Researcher: What surface does this 65-residue minibinder cover on its target, a surface antigen domain-containing protein from Pseudomonadota?

Target: MRAVEFATIAAIVMVSIAPSAYSQALGFMDYSPIAYYTTEDNRIADEAGLDALDNYADMTVRKWSNPATGASGTITPLETYSNEAGHTCRKARAIDRTTSPPLQGQFTFHLCKDPEKGWQFVKKK

Starting design: DDDEFSSPPMSFGAIKLKTEFIDKLKELKKNGDLDDEEIKELIEAFMKRLKKKGFNVNLDEDDID

Modeller: A largely hydrophobic one, running from the target's helical L26, F28 and M29, past I34 and D46, to strand residues F107, F109 and F121. Two binder helices and their loops lie across it. All structures and outcomes here are predicted; none is measured.

Researcher: Would the F46L mutant, in helix 2, outcompete the starting design?

Modeller: No, it is predicted to lose. Binder F46 rests against target L26 and M29, while leucine reaches only M29, suggesting that the ring's reach matters. The start remains the working design.

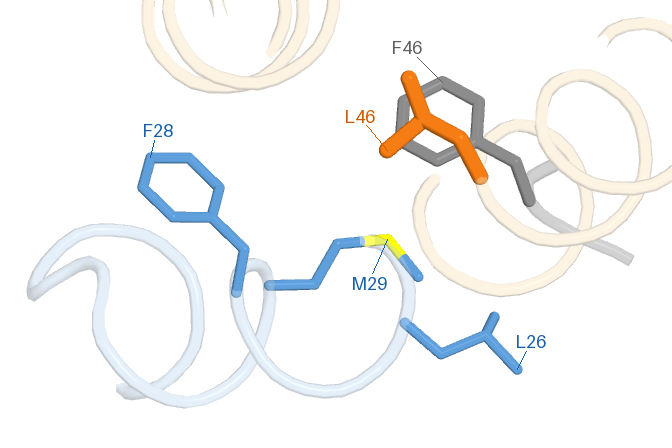
F46L beside target L26, F28 and M29, with the old side chain gray, the new orange and target residues blue. These views use one predicted model apiece and draw its polar contacts as dashes; the description keeps to bonds found in a majority of the models.

Researcher: True or false: F21R in helix 1, with L50I in helix 2, strengthens predicted binding.

Modeller: False; it gets far weaker. Binder F21 covers target L26 and F28, and binder L50 grazes target M29. The mutant cannot be placed reliably, perhaps because charge suits that oily patch poorly.

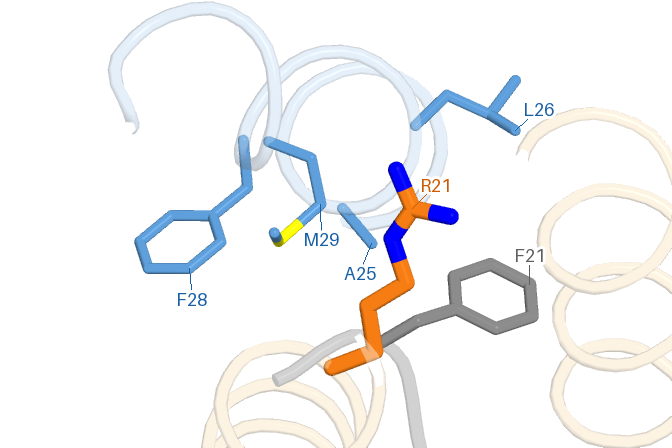
F21R beside target A25, L26, F28 and M29.

Researcher: If I introduce E20D, F21K and L25A in helix 1, does modelled binding go down?

Modeller: Yes, sharply. The original residues lie along target A25, L26 and F28, and no dependable complex emerges without them. Added charge and shorter side chains could both contribute.

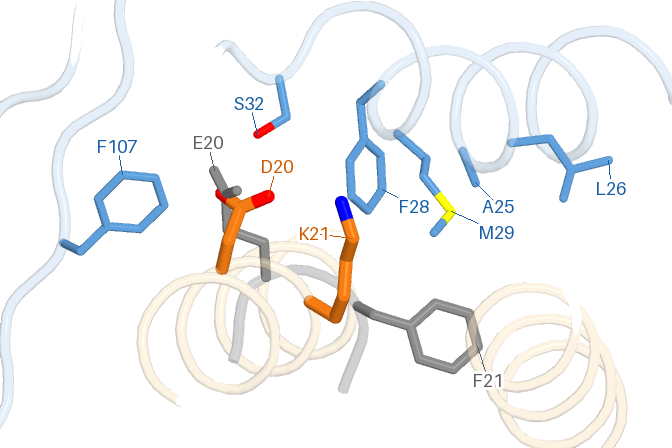
F21K and E20D near target A25, L26, F28 and S32.

Researcher: Is F12H with F21E, both in helix 1, a gain or a loss?

Modeller: A large predicted loss. Binder F12 nestles among target G49, L53, F109, L111 and F121. Making both it and binder F21 polar probably removes two hydrophobic anchors, and the mutant's placement is uncertain.

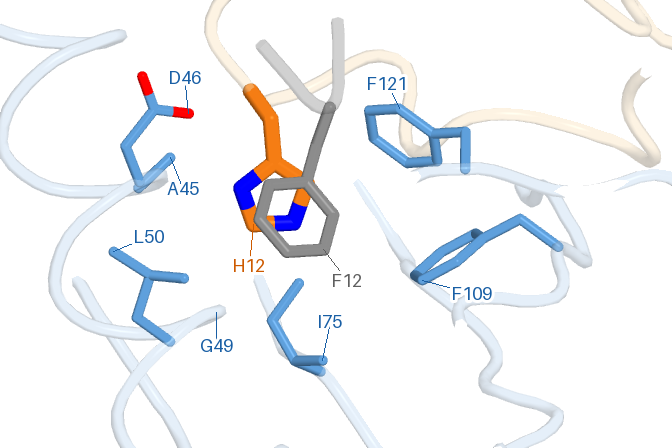
F12H among target D46, G49, F109 and F121.

Researcher: In what direction would K24F and L25Y in helix 1, plus R49W in helix 2, move binding?

Modeller: Downward, in the prediction. Binder residue 24 moves from target Q24 and A25 to F28, while binder Y25 finds no lasting partner. Binder W49 adds target A35 but forfeits arginine's salt bridge to D30. The whole binder shifts, so blame is hard to assign.

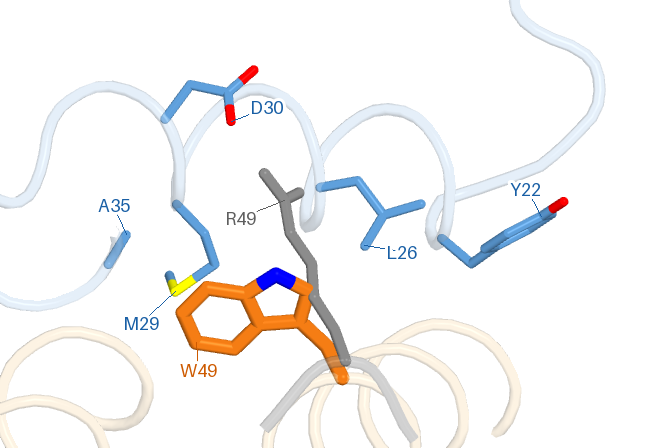
R49W near target M29, D30 and A35.

Researcher: Would a mutant with F46I and the loop substitution L34Y outcompete the working design?

Modeller: No, it is expected to lose badly. Binder L34 only skims target A21, whereas binder F46 spans target L26 and M29. Losing that ring is a plausible cause, though the mutant yields no trustworthy structure.

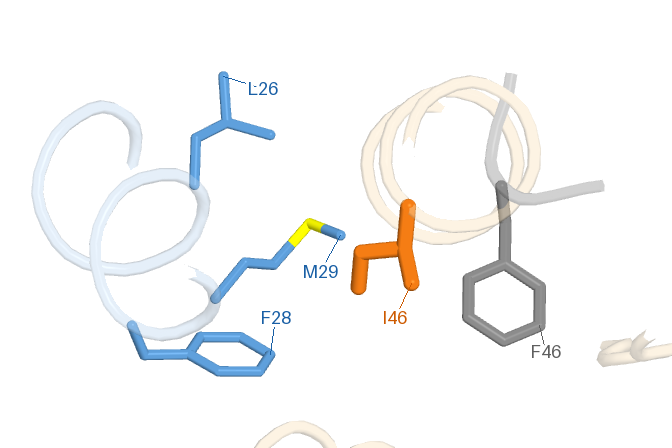
F46I beside target L26, F28 and M29.

Researcher: True or false: F21Q alone strengthens binding.

Modeller: False; predicted binding is essentially unchanged, and the substitution is not kept. Glutamine trades packing against target L26 and F28 for a hydrogen bond to the target's A25 backbone, which may compensate. The ring therefore looks replaceable.

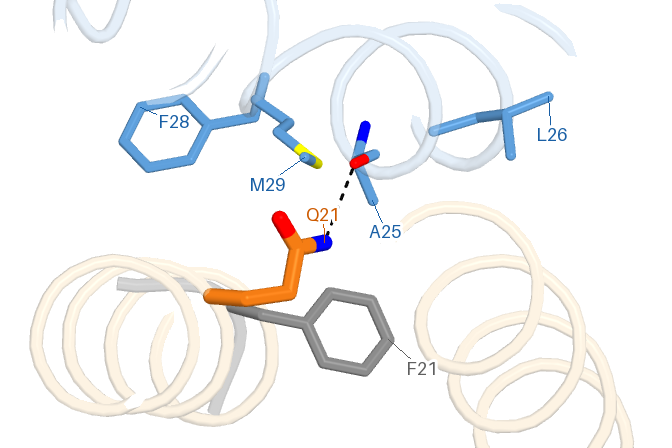
F21Q beside target A25, L26, F28 and M29.

Researcher: With S6K in a loop, L17F in helix 1 and F46M, does binding go down?

Modeller: Yes, computed binding drops steeply. Binder residue 6 stays unengaged, and residue 17 extends from target I34 onto M29 and A35. However, binder residues 46 and 21 both lose target L26, which may outweigh that extra packing.

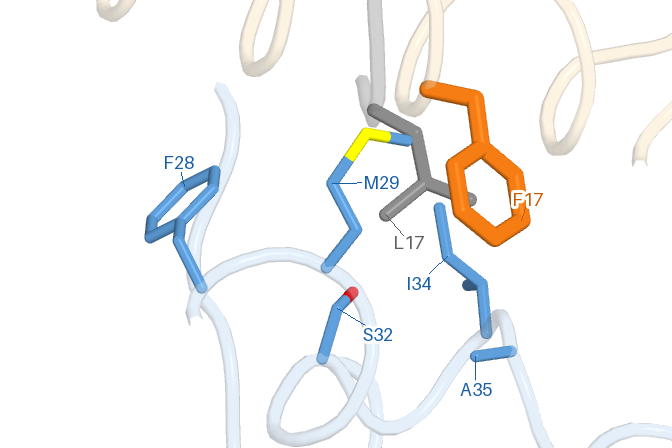
L17F near target M29, I34 and A35.

Researcher: Is K53L, in helix 2, a gain or a loss?

Modeller: A predicted gain, and it enters the working design. Lysine lies against target A35 and hydrogen-bonds to its backbone; leucine keeps only the packing. A compact, uncharged side chain may be cheaper to shield from water beside alanine.

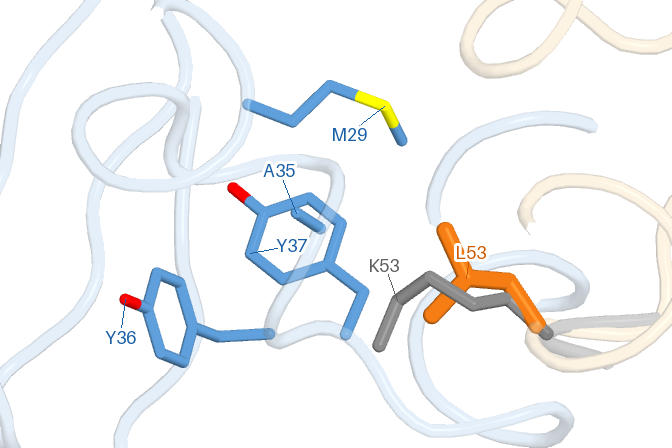
K53L near target M29, A35, Y36 and Y37.

Researcher: Which way would F12H and K16R in helix 1, with F46W, move binding?

Modeller: Far downward, as modelled. These alter both the binder's F12 and F46 rings and its K16, which forms a salt bridge with target D96. Without a credible arrangement for the mutant, their new contacts are unknown.

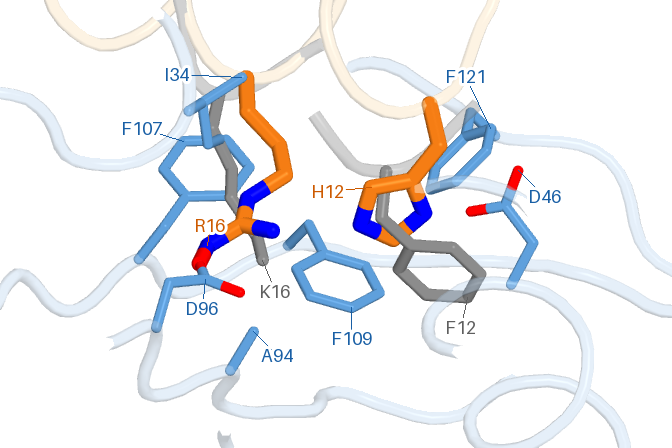
F12H and K16R near target D46, D96, F107 and F109.

Researcher: Would I15V in helix 1, with L34A in the loop, outcompete the working design?

Modeller: Yes, it is predicted to, and both are carried forward. The smaller side chains still meet target F121 and brush target A21, respectively. Binder S11 gains a hydrogen bond to target D46, and binder F12 reaches target L111, though binder M10 loses packing. Subtle reseating may explain the gain, but neither substitution earns sole credit.

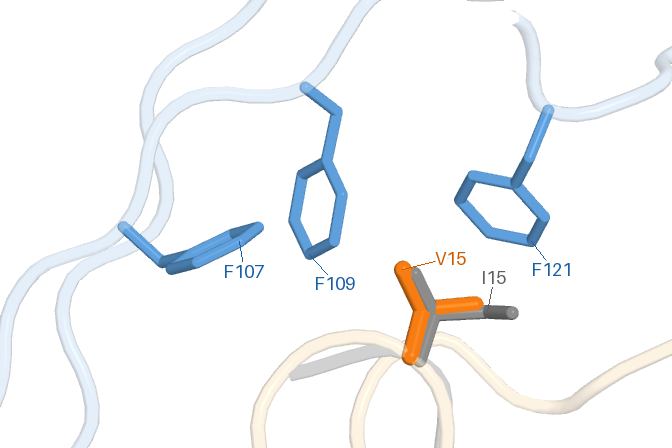
I15V beside target F107, F109 and F121.

Researcher: True or false: E4P, in the binder's first strand, strengthens binding.

Modeller: False; modelled binding hardly changes, so E4 stays. Neither residue holds onto the target. Binder R49 recovers its salt bridge to target D30, with no evident benefit.

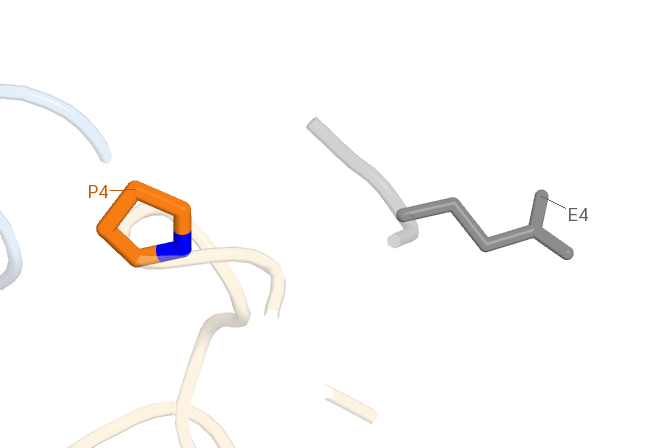
E4P, with the old binder laid onto the new pose and no target residue close enough to draw.

Researcher: If I introduce the loop substitution P9S with F12N and F21Y, does binding go down?

Modeller: Yes, a severe drop is predicted. Binder P9 merely brushes target W119 and Q120, and tyrosine preserves a ring at binder position 21. That makes small, polar asparagine in the hydrophobic pocket the likeliest culprit, although the mutant's position is unresolved.

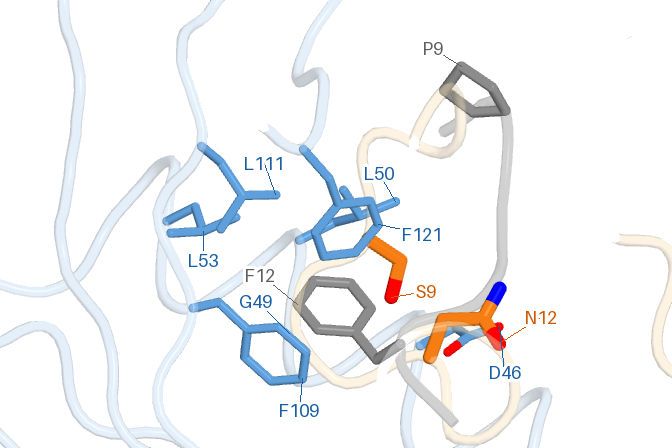
F12N and P9S, laid onto the earlier design's pose, near target D46, L53, F109 and F121.

Researcher: Is F12M with F21V a gain or a loss?

Modeller: A heavy computed loss. Binder M12 keeps the backbone hydrogen bond to target D46 but lets go of target L50, L53 and L111. Binder V21 retains target F28 while losing A25 and L26. Hydrophobicity without the matching shape seems insufficient.

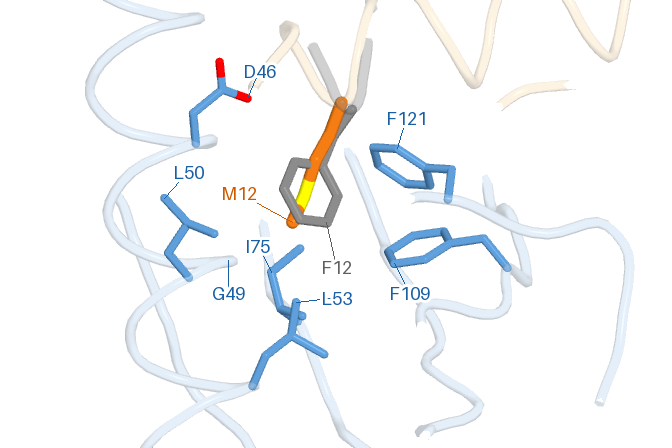
F12M among target D46, L50, L53, F109 and F121.

Researcher: In what direction would P8F, in a loop, with K16R and L53M move binding?

Modeller: Downward, by prediction. Binder residue 8 remains unengaged, and binder M53 still meets target A35. Arginine keeps lysine's charge yet loses the salt bridge to target D96 and packing against F109, possibly explaining the decline.

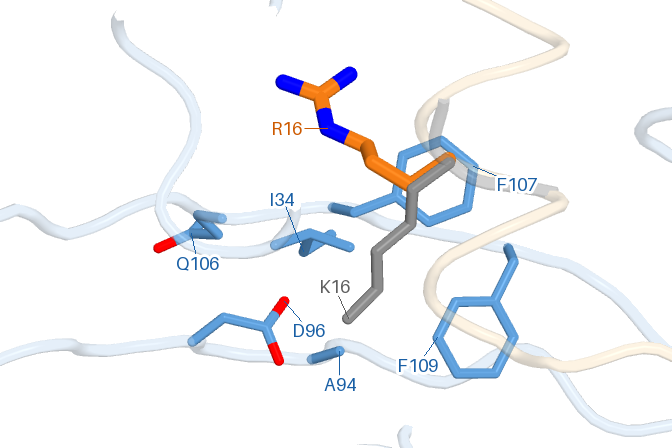
K16R near target I34, D96, F107 and F109.

Researcher: Would the helix 2 mutant R49F with L53F outcompete the working design?

Modeller: No, it is expected to fall far behind. The rings meet target M29 and A35, as their predecessors do. Elsewhere, binder S11 loses target D46 and binder T19 loses target F107, hinting that bulk here disturbs the wider fit.

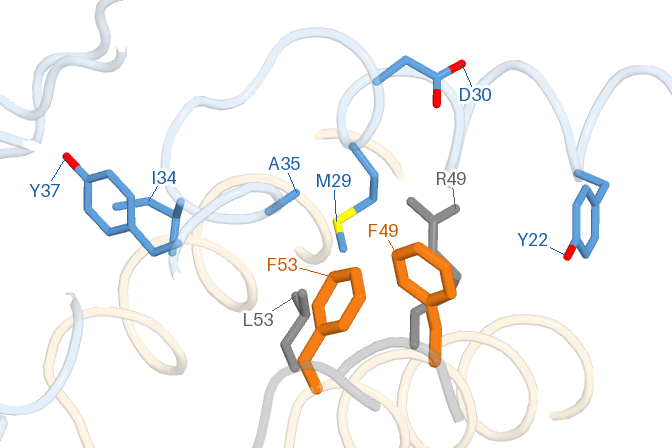
L53F and R49F near target M29, D30 and A35.

Researcher: True or false: F46W with R49E strengthens binding.

Modeller: False; predicted binding gets much weaker. Tryptophan keeps target L26 but loses M29. Glutamate still touches target M29, but brings negative charge near target D30. Poor fit and repulsion are both plausible.

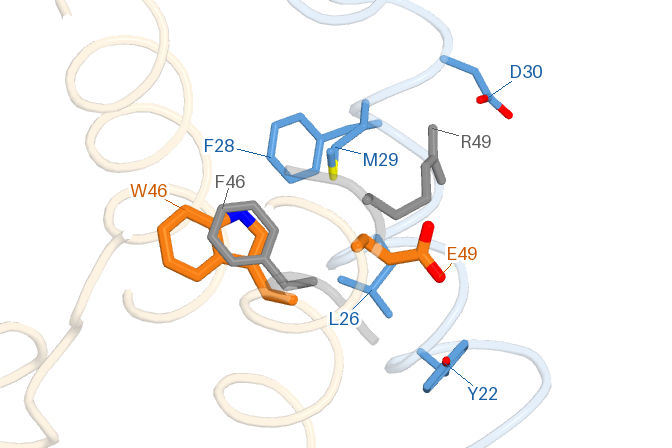
F46W and R49E near target L26, M29 and D30.

Researcher: If I introduce P9V alone, does binding go down?

Modeller: No, modelled binding holds steady, and proline is retained. Proline skims target W119 and Q120, valine just Q120, so this loop position apparently contributes little.

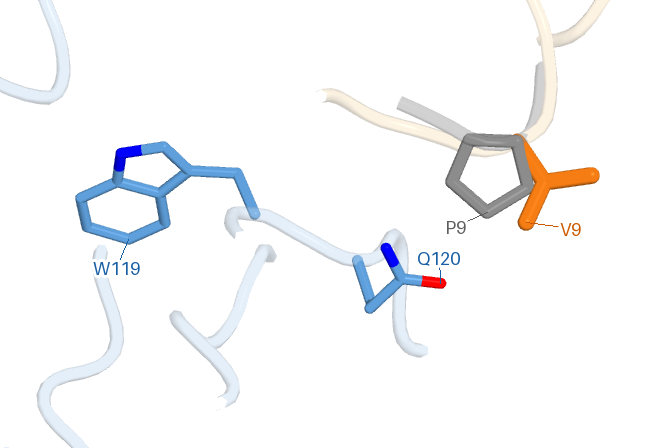
P9V beside target W119 and Q120.

Researcher: Is D2Y in the first strand, with loop substitutions N58K and D63E, a gain or a loss?

Modeller: A predicted gain, and all three are kept. Unlike aspartate, binder Y2 leans on target V122. Binder F5 joins it there and gains a backbone hydrogen bond with target F121, suggesting better strand pairing. Binder residues 58 and 63 have no persistent target partner before or after, though indirect effects remain possible.

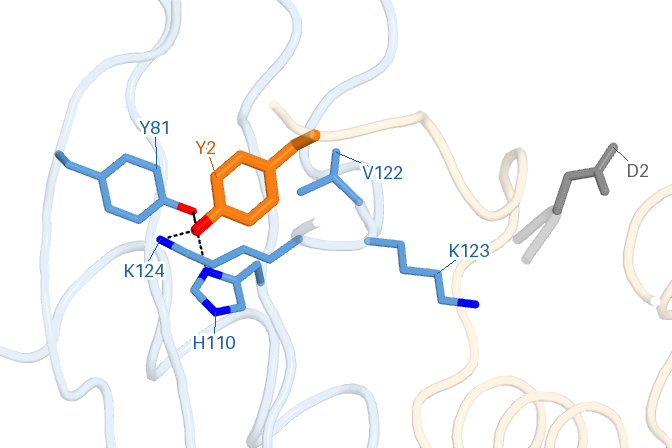
D2Y near target V122, K123 and K124, with the old binder laid onto the new pose.

Researcher: Which design is best overall?

Modeller: The one combining D2Y, I15V, L34A, K53L, N58K and D63E. It is predicted to bind far better than the start, with a confidently modelled interface.

Final design: DYDEFSSPPMSFGAVKLKTEFIDKLKELKKNGDADDEEIKELIEAFMKRLKKLGFNVKLDEDEID

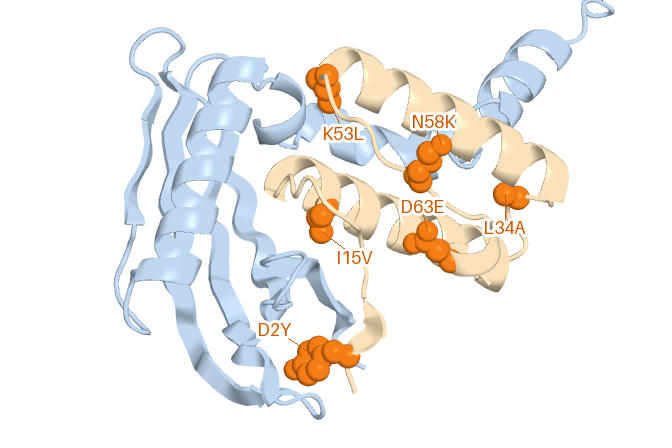
The final complex, with the target pale blue, the binder pale orange and side chains that differ from the start as orange spheres.

Researcher: What does this target want from a binder?

Modeller: The predictions favor phenylalanine at binder position 12, filling the pocket by target F109 and F121, and at 46, spanning target L26 and M29. They also favor binder K16 opposite target D96, although the evidence for positions 12 and 16 comes only from combined substitutions. Binder position 53 suits leucine against target A35, while position 21 accepts phenylalanine or a hydrogen-bonding glutamine. Binder V15 against target F121, and a paired strand placing binder Y2 on target V122, both belong to favored combinations.

The predictions disfavor shrinking binder F46 to leucine, along with combinations that replace binder F12, put charge at position 21 or crowd positions 49 and 53 with aromatic rings. This surface appears to reward hydrophobic side chains of the fitting size more than added bulk.